The surface this antibody Fv covers is a short helix, the loop that follows it, and a patch nearer the N-terminus of its target, a bacterial Qin prophage protein or one domain of it. All structures and substitution effects here come from computational prediction, and none is measured.

Target: MDQVVIFKQIFDKVRNDLNYQWFYSELKRHNVSHYIYYLATENVHIVLKNDNTVLLKGLKNIVSVKFSKDRHLIETTSNKLKSREITFQEYRRNLAKAGVFSVGYKYPRTKKILLYL

Starting binder: VH: QVQLQETGGGLVQPGGSMKISCVTSGFTFSKYYMSWVRQSPGKGLEWVAEILIKKREYTTYYAPSVKGRFTVSRDDSQNMVYLQMNNLRAEDTGIYYCAQIKPKTSSMDYWGQGTTVTVSS VL: DIVLTQTPLTLPVSPGQRATISCRASQSVTFGGTSWLNWYQQKPGQPPKLLVHAGSKLQSGVPARFSGSGSGTDFTLTIHPVEPEDFATYYCQQTMDLPFTFGGGTKLEIK

Here is the predicted structure of the unmutated complex.
Amino acid sequence: MDQVVIFKQIFDKVRNDLNYQWFYSELKRHNVSHYIYYLATENVHIVLKNDNTVLLKGLKNIVSVKFSKDRHLIETTSNKLKSREITFQEYRRNLAKAGVFSVGYKYPRTKKILLYL
Amino acid sequence: QVQLQETGGGLVQPGGSMKISCVTSGFTFSKYYMSWVRQSPGKGLEWVAEILIKKREYTTYYAPSVKGRFTVSRDDSQNMVYLQMNNLRAEDTGIYYCAQIKPKTSSMDYWGQGTTVTVSS
Amino acid sequence: DIVLTQTPLTLPVSPGQRATISCRASQSVTFGGTSWLNWYQQKPGQPPKLLVHAGSKLQSGVPARFSGSGSGTDFTLTIHPVEPEDFATYYCQQTMDLPFTFGGGTKLEIK
């Protein structure tokens, strides 16, 4: 099975059902080191443990990222996504308004990333 | 005064089907998610299904144990929630509660009295 | 699935004393500055009743002798002082991830 197709299915599913426990276990099972989701383009760069990369290309619905750092808006919109009050696209637009260029999963040494994809 | 009341429970054979209902009053039904939770001596409390509001396109969610067999629906004009249960199994036996879910908190603020579903040969 | 483990299973206390009930999650239920963890009380023959949401926020109409605390994976429901009407079973619930799950319950009994 095409690795691009596999990862596209995993990322599409978590955006729909918000099952992040399953999502992170799938990333581990497929030897993902980290990924970066770019809000403006919806591109996802996936880096595997062997340093190979996979690119999931986003859709043509481009948004601009404001020059801002609105931590309160980031927290508020993240909670609304968790509570399913907003869609993923609304969440993406709000993060861009708050000045977020990208979100990702990395090996943090001191803090976990609070933002989910 | 918030009120929820389940009806439609009873005895059903394995492989059978049953539809249970929940009538609500005393709150703006269309603004709240609605959920079904069941309780049995062997499994305790188990979240079964949830249905969102019109703004969220009435999106539904199901526990893995019931997905594909159960269908949750709602009628905002009648303040009703339904659970269609197909291909019932012995492990589906329990008391079925409907619950009002406040979206912001994801808490089950009010529960009905429950209706008993018994799946037995 | 996020597993919630409650301890103790049975908690004998005398009226007027403090009861402390623990709920441990198999993974964090804190996200966005909010704990997605609720507490319910259930008396025999009755449905569960919400006591605490968001880990520590008391539901309207619930007596101040109930309090919730904790974050991440470790949460506590405290009842002080215990009143005769508080003898019941208490459940925690997480709404962090689907499927939403409940703890196995803690039965508060008269000592």

HC and LC mark the binder's heavy and light chains, each numbered sequentially; residues without a prefix belong to the target. At the start, LC loops lie against helix residues Ser78, Asn79, Lys82 and Ser83, while both chains surround Arg84 in the loop. Each trial is compared with the reference, the best design so far.

What does LC p.Gly32Lys do in CDR-L1, where the glycine backbone hydrogen-bonds to Asn79? It is predicted to be strongly deleterious, and no reliable binding pose emerges. A long, charged side chain may be hard to accommodate against the helix, even with Glu75 nearby.

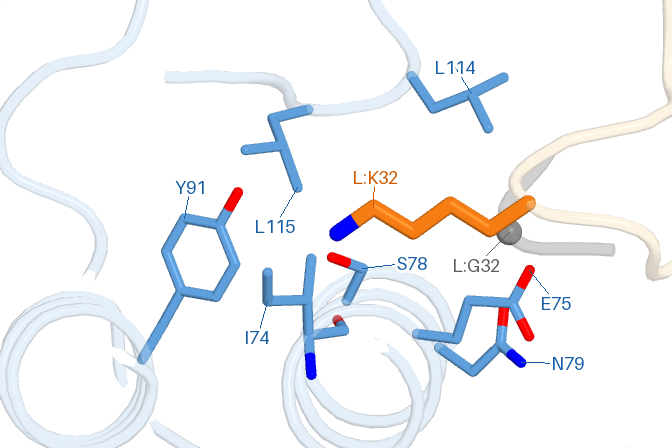
LC p.Gly32Lys is overlaid on the reference pose near Glu75, Ser78 and Asn79, with the old residue gray, the new one orange and target residues blue. Throughout, dashed lines are the polar contacts of just the one model drawn; only those that persist from model to model count as bonds in the text.

How does LC p.Gly32His fare in place of that same Asn79-bonded glycine? The prediction is beneficial, and this becomes the reference. Histidine keeps the backbone bond and rests against Glu75 and Ser78. LC Phe31 and LC Trp36 gain hydrogen bonds to Asn79, while LC Gln27 loses its packing with Gln21. A compact, polar ring probably fits this surface better than lysine.

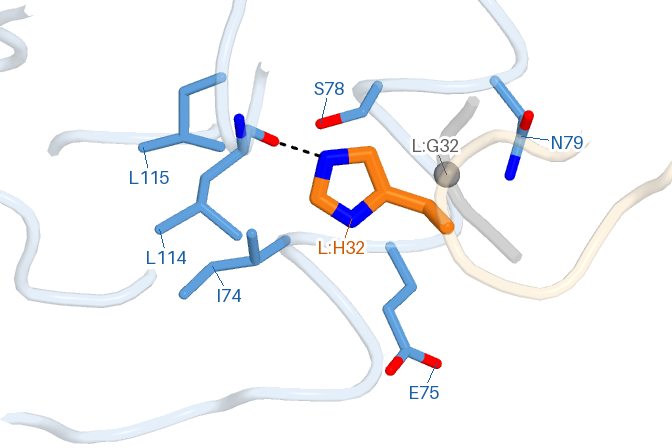
LC p.Gly32His is shown with Glu75, Ser78 and Asn79.

What if HC p.Leu52Phe and LC p.Phe100His change residues in CDR-H2 and CDR-L3 that both pack against Arg84? The pair is predicted to be strongly deleterious, leaving the pose uncertain. Added bulk on one side or added polarity on the other could disturb the arginine's enclosure.

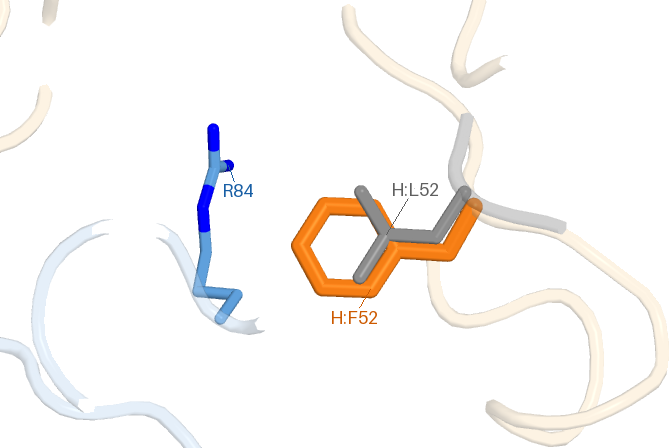
HC p.Leu52Phe is overlaid on the reference pose beside Arg84.

Now take HC p.Ser106Trp, at a CDR-H3 serine that grazes Ser83 and Arg84, with LC p.Phe100Tyr, at the ring against Arg84: what follows? A strongly deleterious effect is predicted, with no dependable pose. Both substitutions enlarge side chains near Arg84, so crowding is plausible, though neither can be singled out.

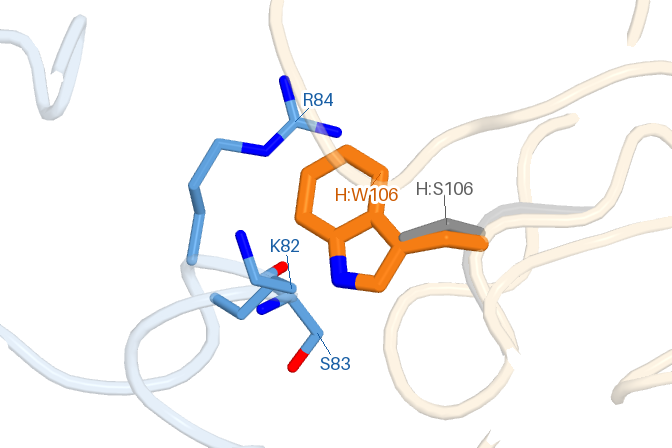
HC p.Ser106Trp is overlaid on the reference pose near Lys82, Ser83 and Arg84.

What about HC p.Arg56Asn with LC p.Trp36Phe? The arginine bonds to the Arg84 backbone and touches Thr87; the tryptophan bonds to Asn79 and covers Asn79, Lys82 and Ser83. Together the substitutions are predicted to be strongly deleterious, and the binder cannot be placed with confidence. Asparagine has less reach and phenylalanine lacks the indole NH, so either could weaken an anchor.

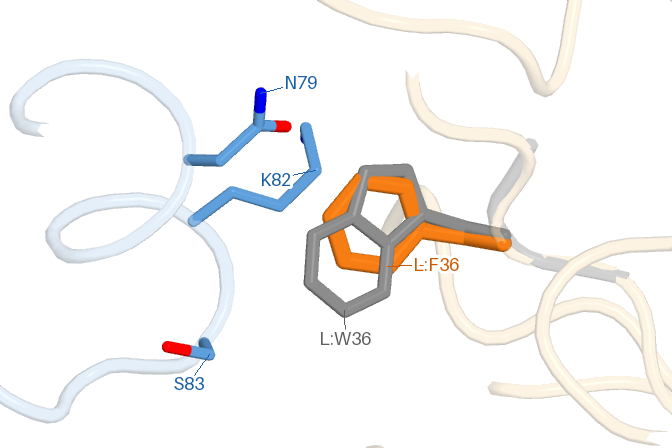
LC p.Trp36Phe is overlaid on the reference pose with Asn79, Lys82 and Ser83.

How do HC p.Tyr33Trp and LC p.Phe31Trp compare with the reference? The CDR-H1 tyrosine bonds to the backbone of Ser83 and Arg84, while the phenylalanine packs against Ser78 and Lys82 and makes a backbone bond to Asn79. This combination is predicted to be strongly deleterious. HC Trp33 merely leans on Arg84, LC Trp31 lies against Asn79 and Lys82, and HC Leu52 loses its Arg84 contact. The lost hydrogen bonds are a likely cost, but the two substitutions are not separated.

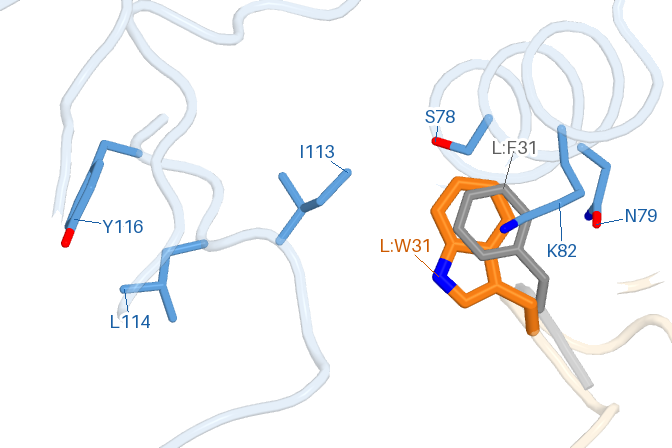
LC p.Phe31Trp is shown with Ser78, Asn79 and Lys82.

What happens when LC p.Thr34Val replaces a CDR-L1 hydroxyl that bonds to Asn79 with a methyl group? The change is predicted to be strongly deleterious, and no convincing pose remains. Since the shapes are similar, this reference may depend on the hydrogen bond.

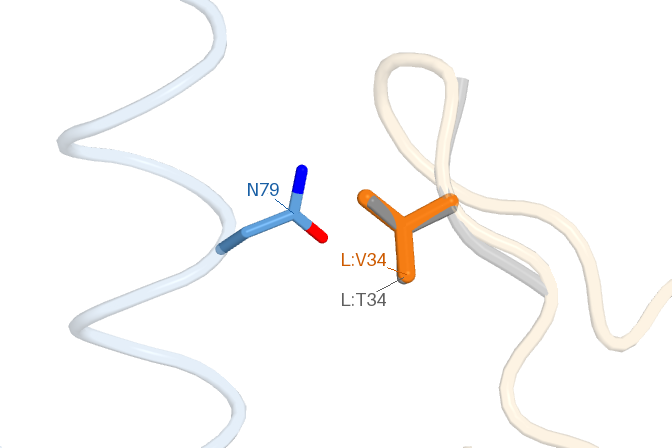
LC p.Thr34Val is overlaid on the reference pose beside Asn79.

And LC p.Phe31Thr, which removes the ring lying against Ser78 and Lys82? It is predicted to be neutral, so the reference stays. Threonine only brushes Asn79 and Lys82, and LC Trp36 loses its bond to Asn79. However, HC Tyr61 and LC Leu98 now reach Leu18, and HC Ser106 bonds to Arg84. These gains may offset the losses, making the ring dispensable.

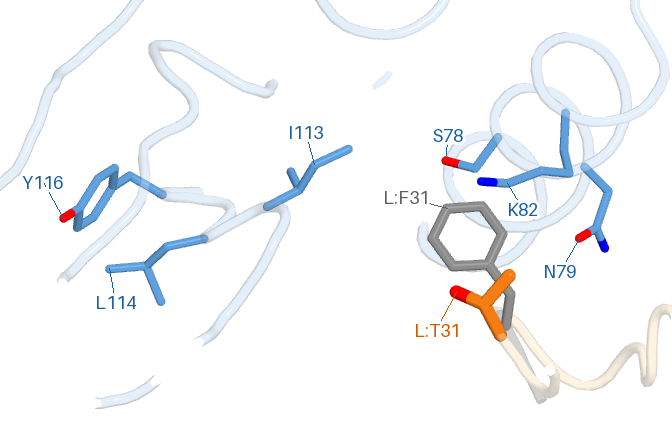
LC p.Phe31Thr is shown with Ser78, Asn79 and Lys82.

What comes of LC p.Phe31Asp, at that same ring, together with LC p.Met96Phe, whose CDR-L3 methionine packs against Lys82 and bonds to it through the backbone? The pair is predicted to be beneficial, and both substitutions enter the reference. LC Asp31 forms a salt bridge with Lys112, and LC Phe96 keeps methionine's contacts. HC Tyr61 reaches Leu18, HC Ser106 bonds to Arg84 and HC Lys67 pairs with Asp17, although LC His32 and LC Trp36 lose their bonds to Asn79. Charge pairing and a ring against the lysine's hydrocarbon stem could each contribute.

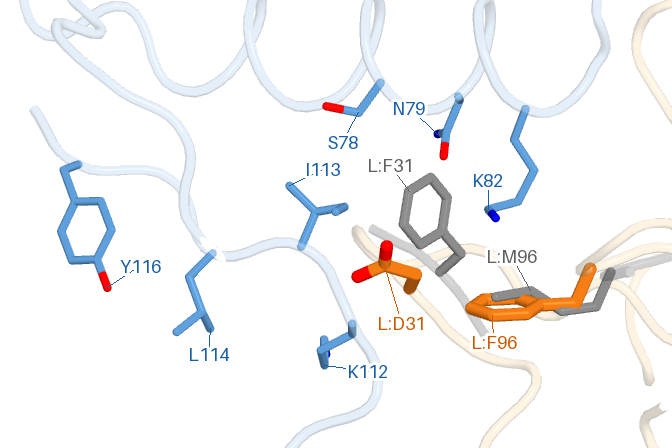
LC p.Phe31Asp and LC p.Met96Phe are shown with Asn79, Lys82 and Lys112.

Where do LC p.His32Tyr and LC p.Trp36Gln lead, given that histidine meets Glu75 and Ser78 and tryptophan spans Asn79, Lys82 and Ser83? The predicted effect is strongly deleterious, with no trustworthy pose. Glutamine gives up a broad flat surface and tyrosine may be too long; either could unseat CDR-L1.

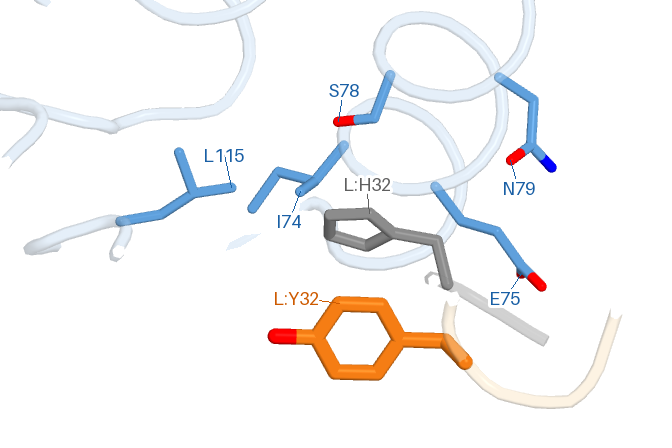
LC p.His32Tyr is overlaid on the reference pose near Glu75, Ser78 and Asn79.

What does LC p.Thr34Val do in the present reference, where threonine still bonds to Asn79? This time it is predicted to be neutral, and it is not kept. Valine packs against Asn79 instead. The contacts acquired with LC Asp31 and LC Phe96 may make the hydroxyl less necessary, so a substitution's effect depends on its background.

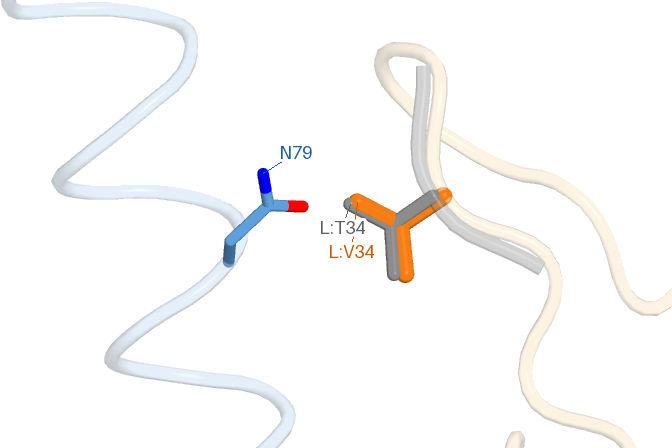
LC p.Thr34Val is shown beside Asn79.

What of HC p.Ser106Asn, at the serine now bonded to Arg84, with LC p.Pro99Ser, at a CDR-L3 proline that just reaches Asn19? They are predicted to be strongly deleterious. Asparagine keeps the Arg84 bond, bonds to the Lys82 backbone and touches Ser83, and HC Pro103 gains a backbone bond to Ser83. Yet LC Ser99 makes no lasting contact, HC Arg56 leaves Thr87, and HC Tyr61 leaves Leu18 and Arg84. Lost packing, or a looser loop without proline, may outweigh the new bonds.

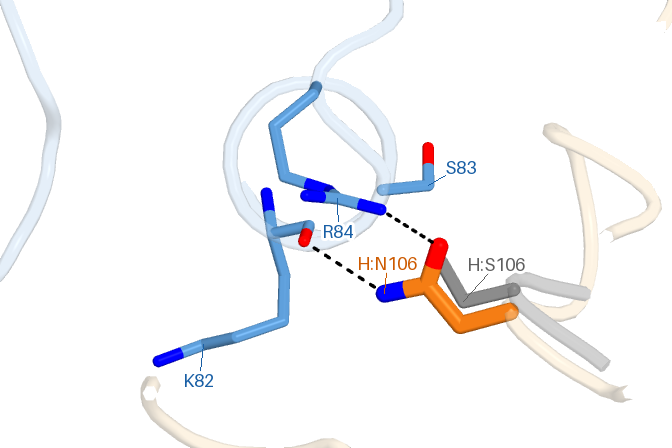
HC p.Ser106Asn is shown with Lys82, Ser83 and Arg84.

What results from HC p.Leu52Val and HC p.Arg56Ser? The leucine packs against Arg84, while the arginine bonds to its backbone and lies along Ile86 and Thr87. Shortening both is predicted to be strongly deleterious. Valine has no stable target contact and serine only skims Arg84 and Glu85, though LC Pro99 now touches Gln21. CDR-H2 probably needs more reach to hold this loop.

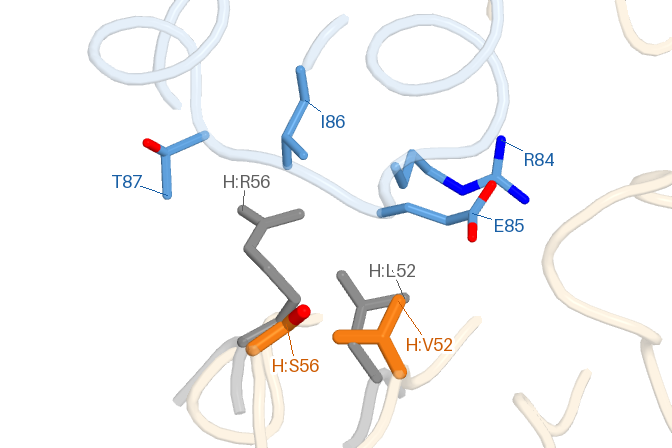
HC p.Leu52Val and HC p.Arg56Ser are shown with Arg84, Glu85, Ile86 and Thr87.

How does LC p.Thr34Val, at the Asn79-bonded threonine, behave alongside LC p.Phe100Met, at the ring against Arg84? The prediction is beneficial, and both join the reference. Valine packs against Asn79, methionine scarcely contacts Arg84, and the backbones of LC Leu98 and Leu18 form a hydrogen bond. HC Lys67 loses its salt bridge to Asp17 but also escapes the like charge of Lys13. Valine alone is neutral in this background, which points to methionine or the combination, perhaps because a flexible side chain lets CDR-L3 settle.

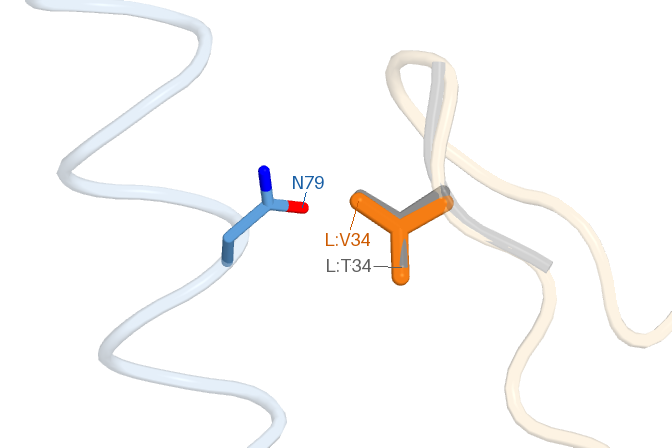
LC p.Thr34Val is shown next to Asn79.

This design is the best overall, with a confidently modelled interface and a large predicted improvement over the start. It carries LC p.Phe31Asp, p.Gly32His, p.Thr34Val, p.Met96Phe and p.Phe100Met, with HC unchanged.

Final binder: VH: QVQLQETGGGLVQPGGSMKISCVTSGFTFSKYYMSWVRQSPGKGLEWVAEILIKKREYTTYYAPSVKGRFTVSRDDSQNMVYLQMNNLRAEDTGIYYCAQIKPKTSSMDYWGQGTTVTVSS VL: DIVLTQTPLTLPVSPGQRATISCRASQSVTDHGVSWLNWYQQKPGQPPKLLVHAGSKLQSGVPARFSGSGSGTDFTLTIHPVEPEDFATYYCQQTFDLPMTFGGGTKLEIK

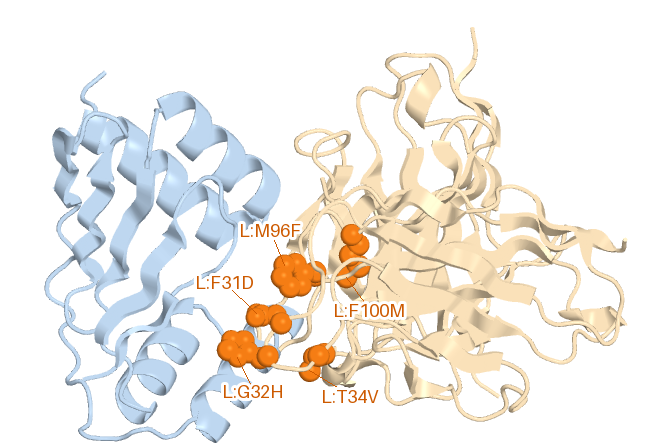
The final complex is shown with the target pale blue, the binder pale orange and the substituted side chains as orange spheres.

So what does this target want? Around Arg84, the predictions favor keeping the acid at HC Glu50, the hydrogen-bonding ring of HC Tyr33, the packing of HC Leu52 and HC Tyr61, and the reach of HC Arg56. Along the helix, they favor a compact polar ring at LC His32, a broad aromatic at LC Trp36, and LC Phe96 and the acidic LC Asp97 against Lys82. LC Leu98 adds packing and a backbone bond at Leu18, while LC Gln27 and LC Asp97 supply polar partners for Gln21.

LC position 31 needs no ring, although the aspartate's bridge to Lys112 is not among the final model's main contacts. Valine at LC 34 is favored only in context, alongside methionine at LC 100. The predictions disfavor lysine at LC 32 and, with less certainty because those substitutions come in pairs, bulkier side chains around Arg84, shorter ones in CDR-H2, and replacement of LC Trp36.